Engineer: The target is Transfer Agent from Alphaproteobacteria, possibly a single domain of it.

Target sequence: MMVNRQRGEVAATLNGREMRLCLTLGALAELEEALGADDLGQLVAKFSAGHMKTDELTAVIAAGLRGAGNDVSMDEVRKMQCEGGVGGMVKLAADLLAATFGTGADAA

Starting minibinder: DPEFRRAVREAERLLREVERAIREGRRVGLDFSKDPYYDRFLVNAKFFRAAAKPYRKDPGNEGLLTFARLALRGMRNNLALLRAEIAAAA

Predicted structure:
């Protein structure tokens, strides 16, 4: 599967399937809604401090999957097996954000 | 905080510049409703504001300032790509 990191796309293996993720504007709107009373600023602060909870990681991954066109719910993503477990989820969320900013996404 | 204030001013400038670029592109018949560079510009602008808001309550937080700088870089990069697209169509 081909991904374009310059457009903010990353790939991950979930339930043994290679899937694309991308944080689009619509995906962010869904992410903010899924976080309930928290806004994006609280999520950014938690990410910067290394304090994201598993449900928050799941919400980011689900938003990224839906942004790339995958028809999945947060509940479905919560049940998926990510390579590396929770540590793999952290790395995936970090990679998705890096691709979104266009940094760390260098071809090197 | 002079670095943070400069970053806020730059973000405001980039927002004005993207609005100007969109107006120019529309004059030559372009439609940006599904444009990926405009979408990603707006995504990065949203992340900039998301970092800036808590930074005001916790000045000197290096993690939040780094996050804001990365988002600002994303705004600059996508505006440049959007402008190149418009220039090619003109």
């Amino acid at each position: 599967m081909m991904v374009n990191r310059q457009r903010g796309e990353v790939a991950a293996t979930l339930n043994g399937r290679e899937m694309r993720l991308c944080l689009t504007l619509g995906a962010l709107a869904e992410l903010e809604e899924a976080l309930g009373a928290d806004d994006l600023g609280q999520l950014v602060a938690k990410f910067s401090a290394g304090h994201m909870k598993t449900d928050e990681l799941t919400a980011v991954i689900a938003a990224g999957l839906r942004g790339a066109g995958n028809d999945v719910s947060m509940d479905e993503v919560r049940k998926m097996q990510c390579e590396g477990g929770v540590g793999g989820m952290v790395k995936l969320a970090a990679d998705l954000l890096a691709a979104t900013f266009g940094t760390g996404a260098d071809a090197a | 905080d002079p670095e943070f204030r400069r970053a806020v001013r730059e973000a405001e400038r980039l927002l004005r510049e993207v609005e100007r670029a969109i107006r120019e592109g529309r004059r030559v018949g372009l439609d940006f409703s599904k444009d990926p560079y405009y979408d990603r510009f707006l995504v990065n602008a949203k992340f900039f504001r998301a970092a800036a808001k808590p930074y005001r309550k916790d000045p000197g937080n290096e993690g939040l300032l780094t996050f804001a700088r990365l988002a600002l870089r994303g705004m600059r990069n996508n505006l440049a790509l959007l402008r190149a697209e418009i220039a090619a169509a003109a």

Analyst: Every structure and outcome here comes from a model's assessment of predicted interfaces, not from measurement.

Engineer: What does L to I at binder position 70 do?

Analyst: The modelled interface deteriorates. In helix 3, leucine touches target F101 and T103. Isoleucine keeps only F101, and binder A71 loses its own contact with that ring. Branching near the backbone may fit poorly here, and the starting design remains the baseline.

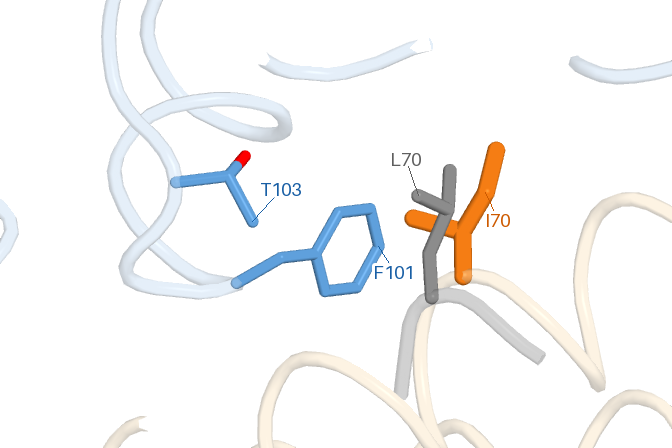
L to I at position 70 beside target F101 and T103, with the old side chain gray, the new one orange and target residues blue. Throughout, dashed lines are the polar contacts of just the one model drawn; a bond that most other predictions lack is treated as absent in the text.

Engineer: And N to S at position 44, with G to P at 63?

Analyst: The calculation favors this mutant, which becomes the baseline. In helix 2, serine gives up asparagine's hydrogen bond to the target T100 backbone but stays against F101. In helix 3, proline rests on target S48, which glycine only grazes. Binder N77 also gains a bond to the F101 backbone. The helices may seat better, though neither replacement can be credited alone.

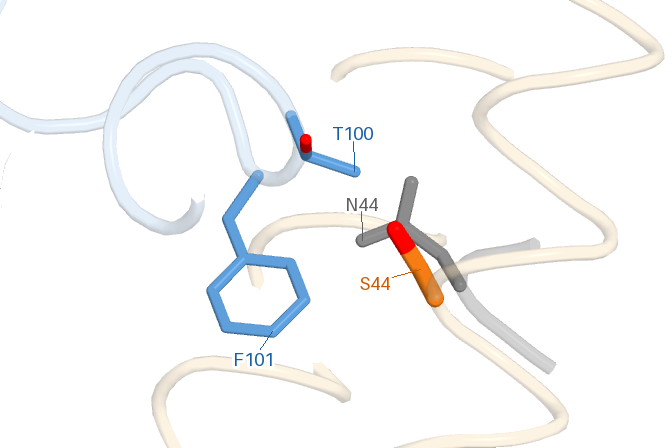
N to S at position 44, with target T100 and F101.

Engineer: What about R to E at 40 and S to A at 44?

Analyst: By the model, that is much less likely to bind, so both are dropped. Arginine bonds to the backbone of target R7 and lies against G8 and T100, whereas glutamate merely brushes the area. Alanine still touches target F101, but binder N77 and N78 lose backbone bonds. Glutamate cannot donate a hydrogen bond to a carbonyl, which may be part of the cost.

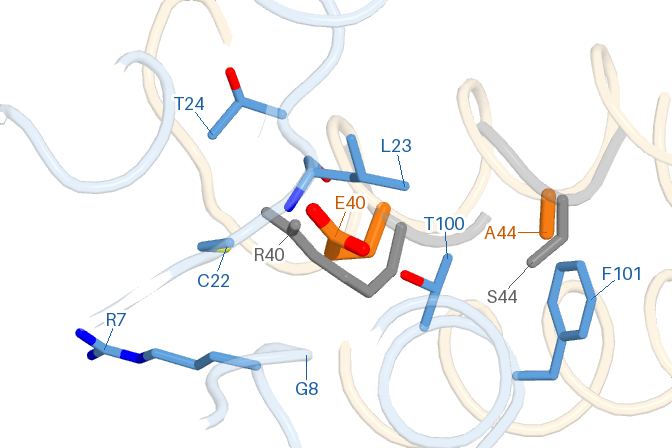
R to E at 40 and S to A at 44, with target R7, G8, C22, L23, T24, T100 and F101.

Engineer: How do V to I at 43 and R to W at 73 fare?

Analyst: The modelled interface is about as good as before, and the baseline stays. Isoleucine adds target L23 and L28 to valine's T24, L25 and T100, while tryptophan touches T103 as arginine does. Losses elsewhere, including binder N77's bond to target G102, may offset the extra packing.

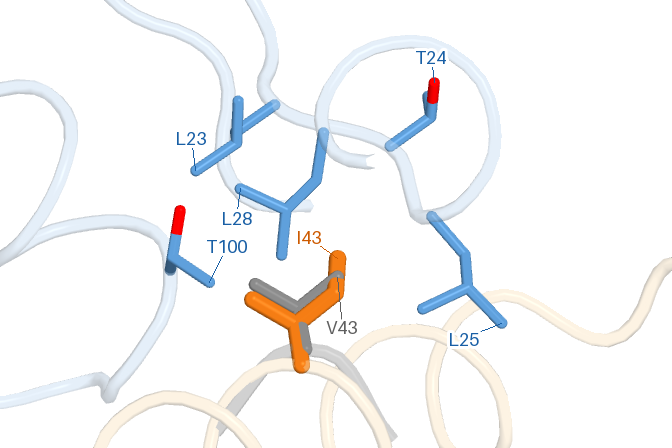
V to I at position 43, with target L23, T24, L25, L28 and T100.

Engineer: Suppose we take V to K at 43 and F to H at 67.

Analyst: The calculation strongly disfavors the pair, and it is discarded. The model cannot place this mutant reliably, so its contacts are unknown. In the baseline, valine covers target L25 and its neighbors, and phenylalanine sits among target V44, F47, L97 and F101. Charged or polar groups probably suit these greasy surfaces badly.

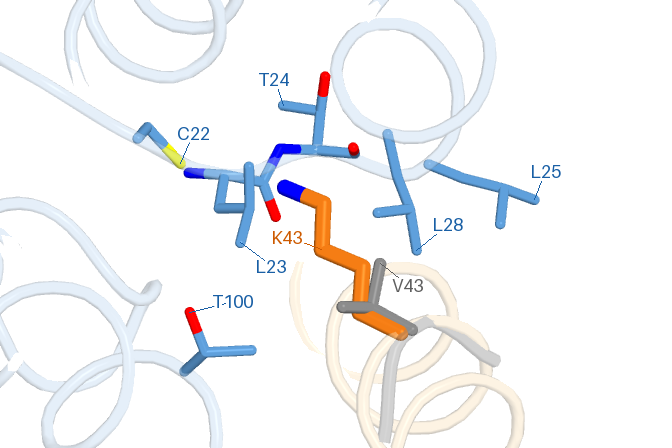
V to K at position 43, laid onto the earlier design's pose, with target C22, L23, T24, L25, L28 and T100.

Engineer: What comes of A to W at 50 and N to F at 77?

Analyst: The modelled interface deteriorates sharply, leaving the baseline in place. Tryptophan reaches beyond alanine's partners, target L40 and V44, to L28 and E32, but binder F47 loses V44. Phenylalanine touches target G102 without asparagine's bonds to the F101 and G102 backbone. Crowding, lost bonds or both could be responsible.

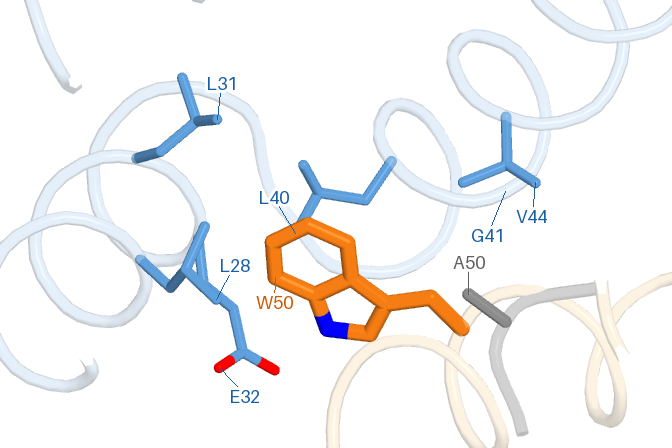
A to W at position 50, with target L28, L31, E32, L40, G41 and V44.

Engineer: And K to R at 46, with L to A at 70?

Analyst: This mutant is about as likely to bind, by the model, and is not kept. Arginine preserves lysine's salt bridge to target E32 and its contact with L28, adding L40. Alanine still reaches target F101, so leucine's bulk seems dispensable, at least in this pairing.

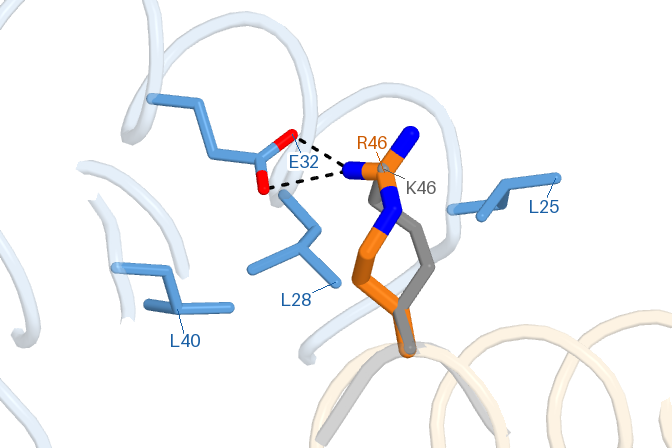
K to R at position 46, with target L25, L28, E32 and L40.

Engineer: Does I to V at 86 matter?

Analyst: The calculation has no real preference, so isoleucine stays. Neither side chain makes lasting contact with the target from this spot late in helix 3.

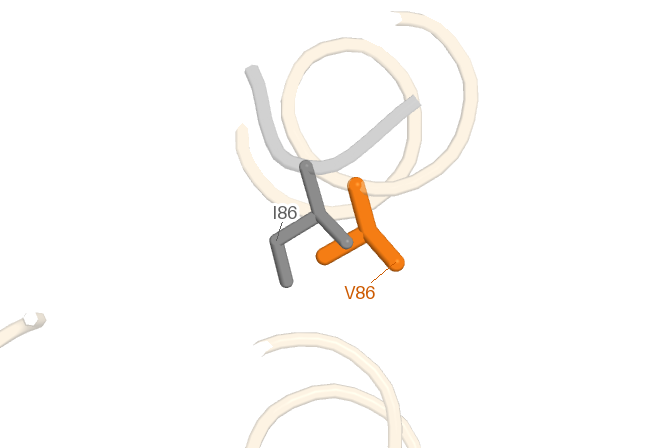
I to V at position 86, with no target residue near enough to draw.

Engineer: What about A to I at 51?

Analyst: It is heavily disfavored by the calculation, and alanine remains. Isoleucine presses on target V44, which alanine only skims, yet binder N77 and N78 lose bonds to the target F101 and T100 backbone. A larger side chain in helix 2 may shift the binder enough to disturb helix 3.

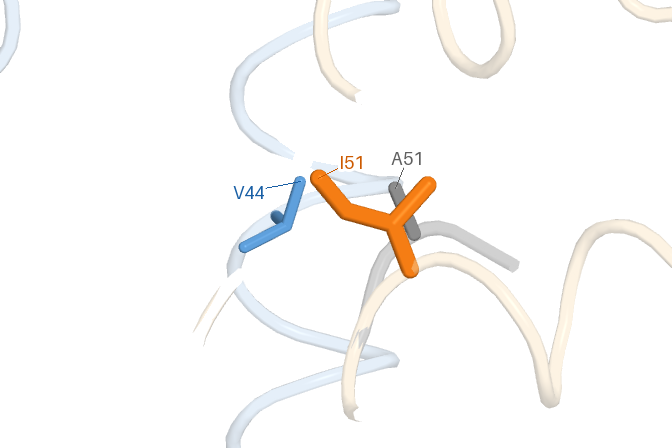
A to I at position 51, with target V44.

Engineer: How about A to T at 71 and N to S at 77?

Analyst: The model makes that less likely to bind, so neither carries forward. Threonine touches target F101 just as alanine does, but serine loses asparagine's bonds to F101 and G102, perhaps for lack of reach. Binder F67 also slips off target L97.

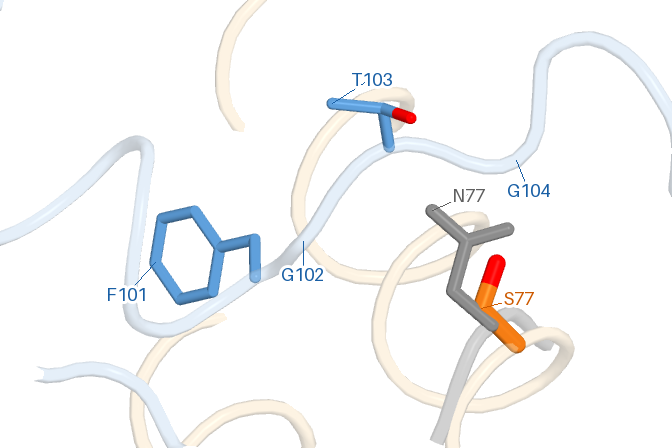
N to S at position 77, with target F101, G102, T103 and G104.

Engineer: What happens with P to E at 54 and R to Q at 73?

Analyst: The modelled interface improves, and both join the baseline. Position 54 still touches target G41 and position 73 still touches T103, so the contacts don't explain the gain. Removing proline might relax helix 2, but that is conjecture.

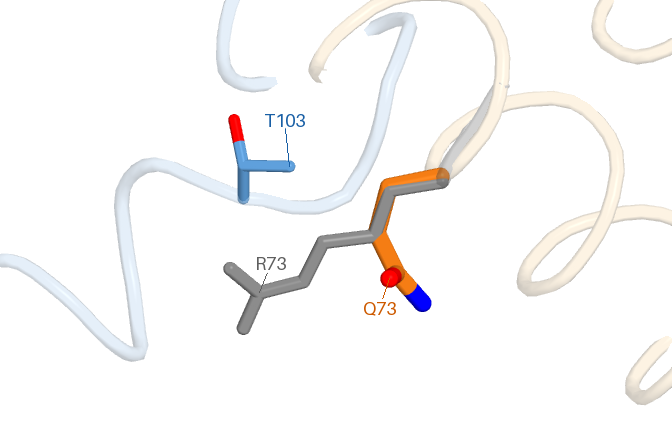
R to Q at position 73, with target T103.

Engineer: Then E to Q at 54?

Analyst: The calculation rates it about even, and glutamate stays. Both rest against target G41, which suggests the negative charge is not needed.

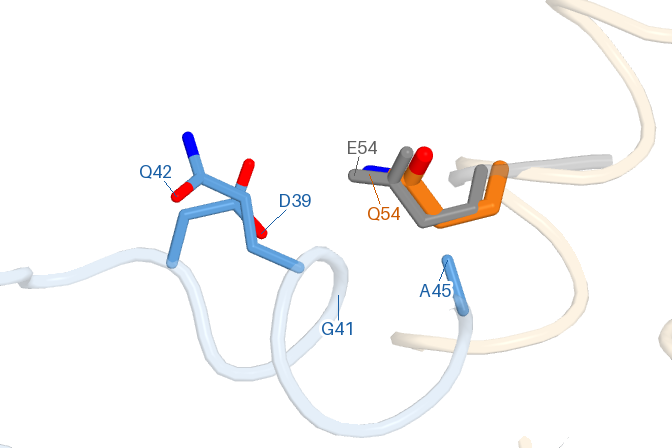
E to Q at position 54, with target D39, G41, Q42 and A45.

Engineer: And F to W at 67, with N to W at 77?

Analyst: That mutant is far less likely to bind, by the model, and is set aside. W67 keeps target V44, F47 and L97 and gains a hydrogen bond to S48, but loses F101. W77 trades asparagine's backbone bonds for simple contact with target G102. Binder K53 gains a salt bridge to target D39, although binder E54 also nears that like charge.

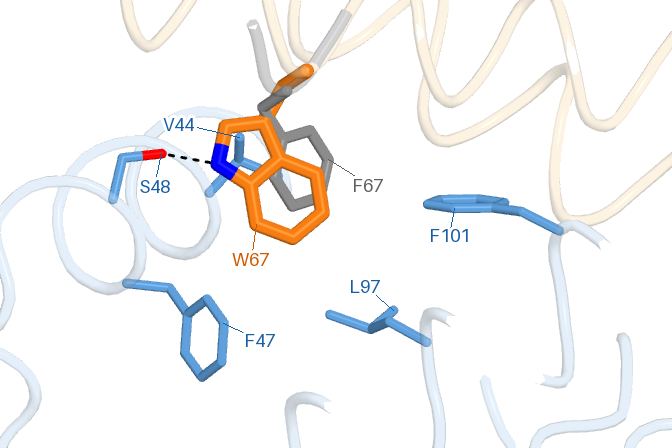
F to W at position 67, with target V44, F47, S48, L97 and F101.

Engineer: What if F to W at 67 comes with D to E at 39?

Analyst: The modelled interface again deteriorates greatly, so the baseline holds. Binder E39 retains aspartate's contacts with target T24 and L25, including the backbone bond. W67 keeps all of phenylalanine's partners and bonds to target S48. However, binder E54 again approaches target D39, and binder L81 leaves target Q6, as it does in the previous mutant. The shared tryptophan may be shifting the binder, though it is never tested alone.

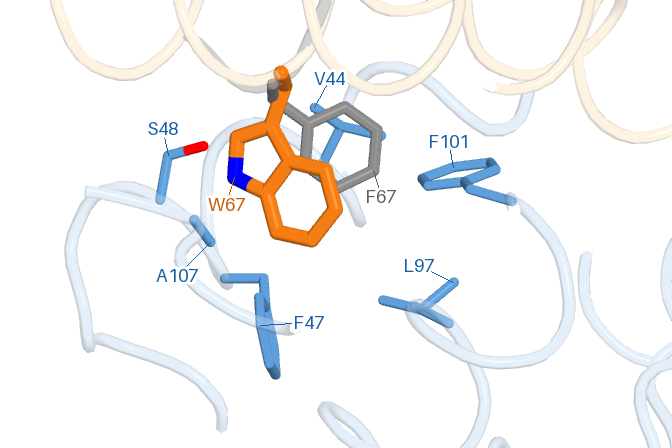
F to W at position 67, with target V44, F47, S48, L97, F101 and A107.

Engineer: What do R to Q at 40 and P to G at 63 give?

Analyst: The modelled interface holds roughly steady, and neither is adopted. Glutamine bonds to the backbone of target Q6 and G8, where arginine uses Q6 and A99, while glycine loses most of the contact with S48. Position 40 may need a hydrogen bond donor more than a positive charge.

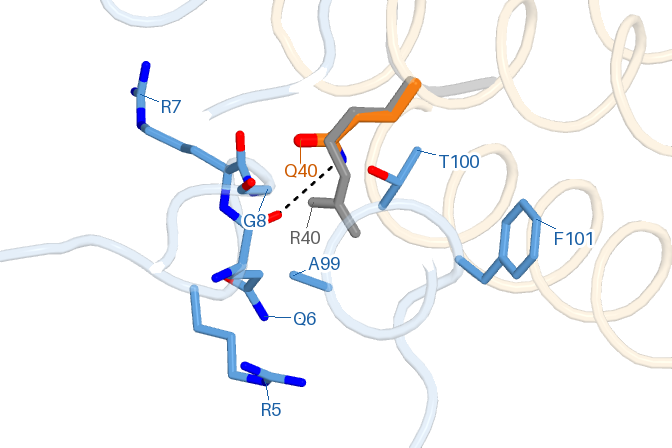
R to Q at position 40, with target R5, Q6, R7, G8, A99, T100 and F101.

Engineer: And L to R at 81?

Analyst: By the model, it is more likely to bind, and it becomes the baseline. Arginine keeps leucine's contact with target Q6 and adds a hydrogen bond to its backbone, while binder N77 settles against target G102. A long donor seems well suited to this loop.

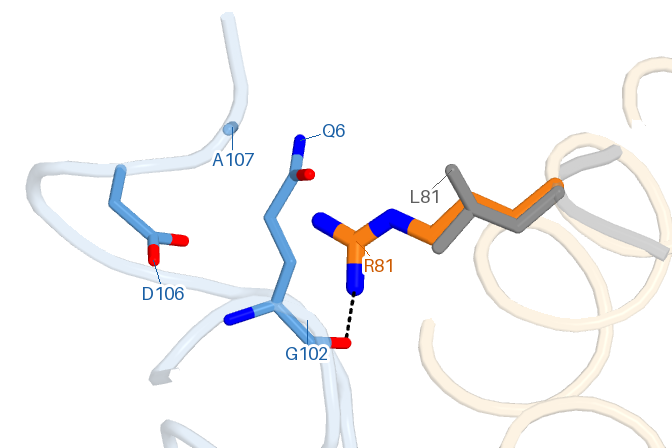
L to R at position 81, with target Q6, G102, D106 and A107.

Engineer: How does G to Y at 74 turn out?

Analyst: The calculation disfavors it severely, so glycine stays. No dependable bound arrangement emerges. Glycine lies just within reach of target F101, and there is probably no room for a ring.

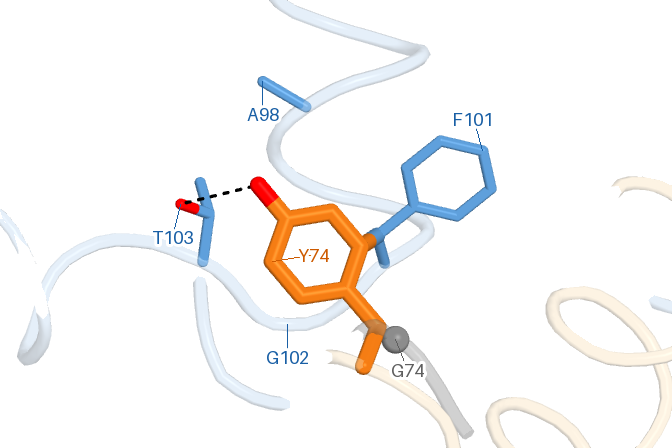
G to Y at position 74, with target A98, F101, G102 and T103.

Engineer: What about A to E at 51 and R to E at 81?

Analyst: The modelled interface deteriorates badly, and both are rejected. E51 brings a larger, charged group against hydrophobic target V44. E81 loses arginine's backbone bond and scarcely reaches target Q6. Either could account for the drop.

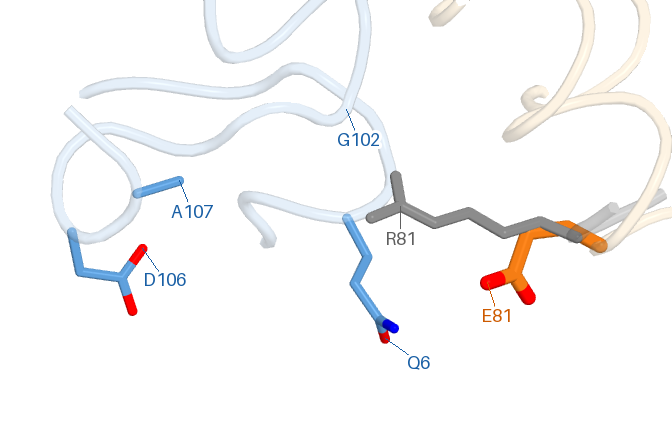
R to E at position 81, with target Q6, G102, D106 and A107.

Engineer: Which design is best overall?

Analyst: The one carrying S44, E54, P63, Q73 and R81. The calculation favors it far above the start, and its interface is confidently predicted.

Final sequence: DPEFRRAVREAERLLREVERAIREGRRVGLDFSKDPYYDRFLVSAKFFRAAAKEYRKDPGNEPLLTFARLALQGMRNNLARLRAEIAAAA

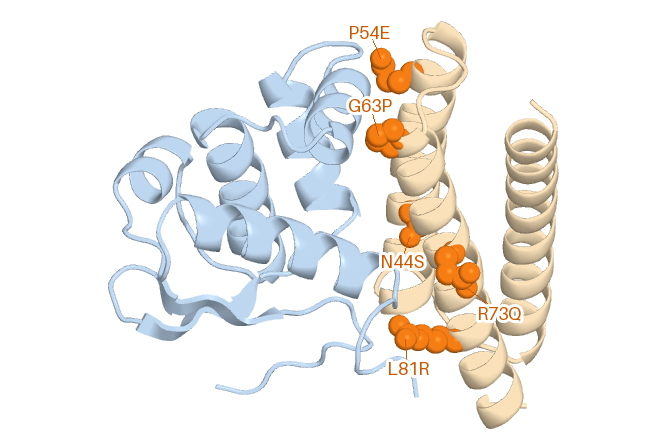
The whole final complex, with the target pale blue, the binder pale orange and side chains that differ from the start as orange spheres.

Engineer: So what does this target want from a binder?

Analyst: The predictions favor a snug hydrophobic center. Binder V43, F47 and F67 together cover target L23, L25, L28, V44, F47, L97 and F101, although binder F47 is never varied. Small residues at binder positions 44, 50, 51, 71 and 74 appear to let the helices sit close.

Around that center, they favor hydrogen bonds to the target backbone: binder D39 to L25, arginine or glutamine at 40 and arginine at 81 to the loop around Q6, and asparagines at 77 and 78 to T100 through G102. Lysine or arginine at binder position 46 pairs with target E32, and binder K53 with target D38.

The clearest things to avoid are isoleucine at 51 or 70 and tyrosine at 74. Paired replacements also argue, less directly, against polar groups at 43 and 67, tryptophan at 50 or 67, glutamate at 40, 51 or 81, and giving up N77. Added contacts often come with a poorer prediction when the backbone bonds are lost.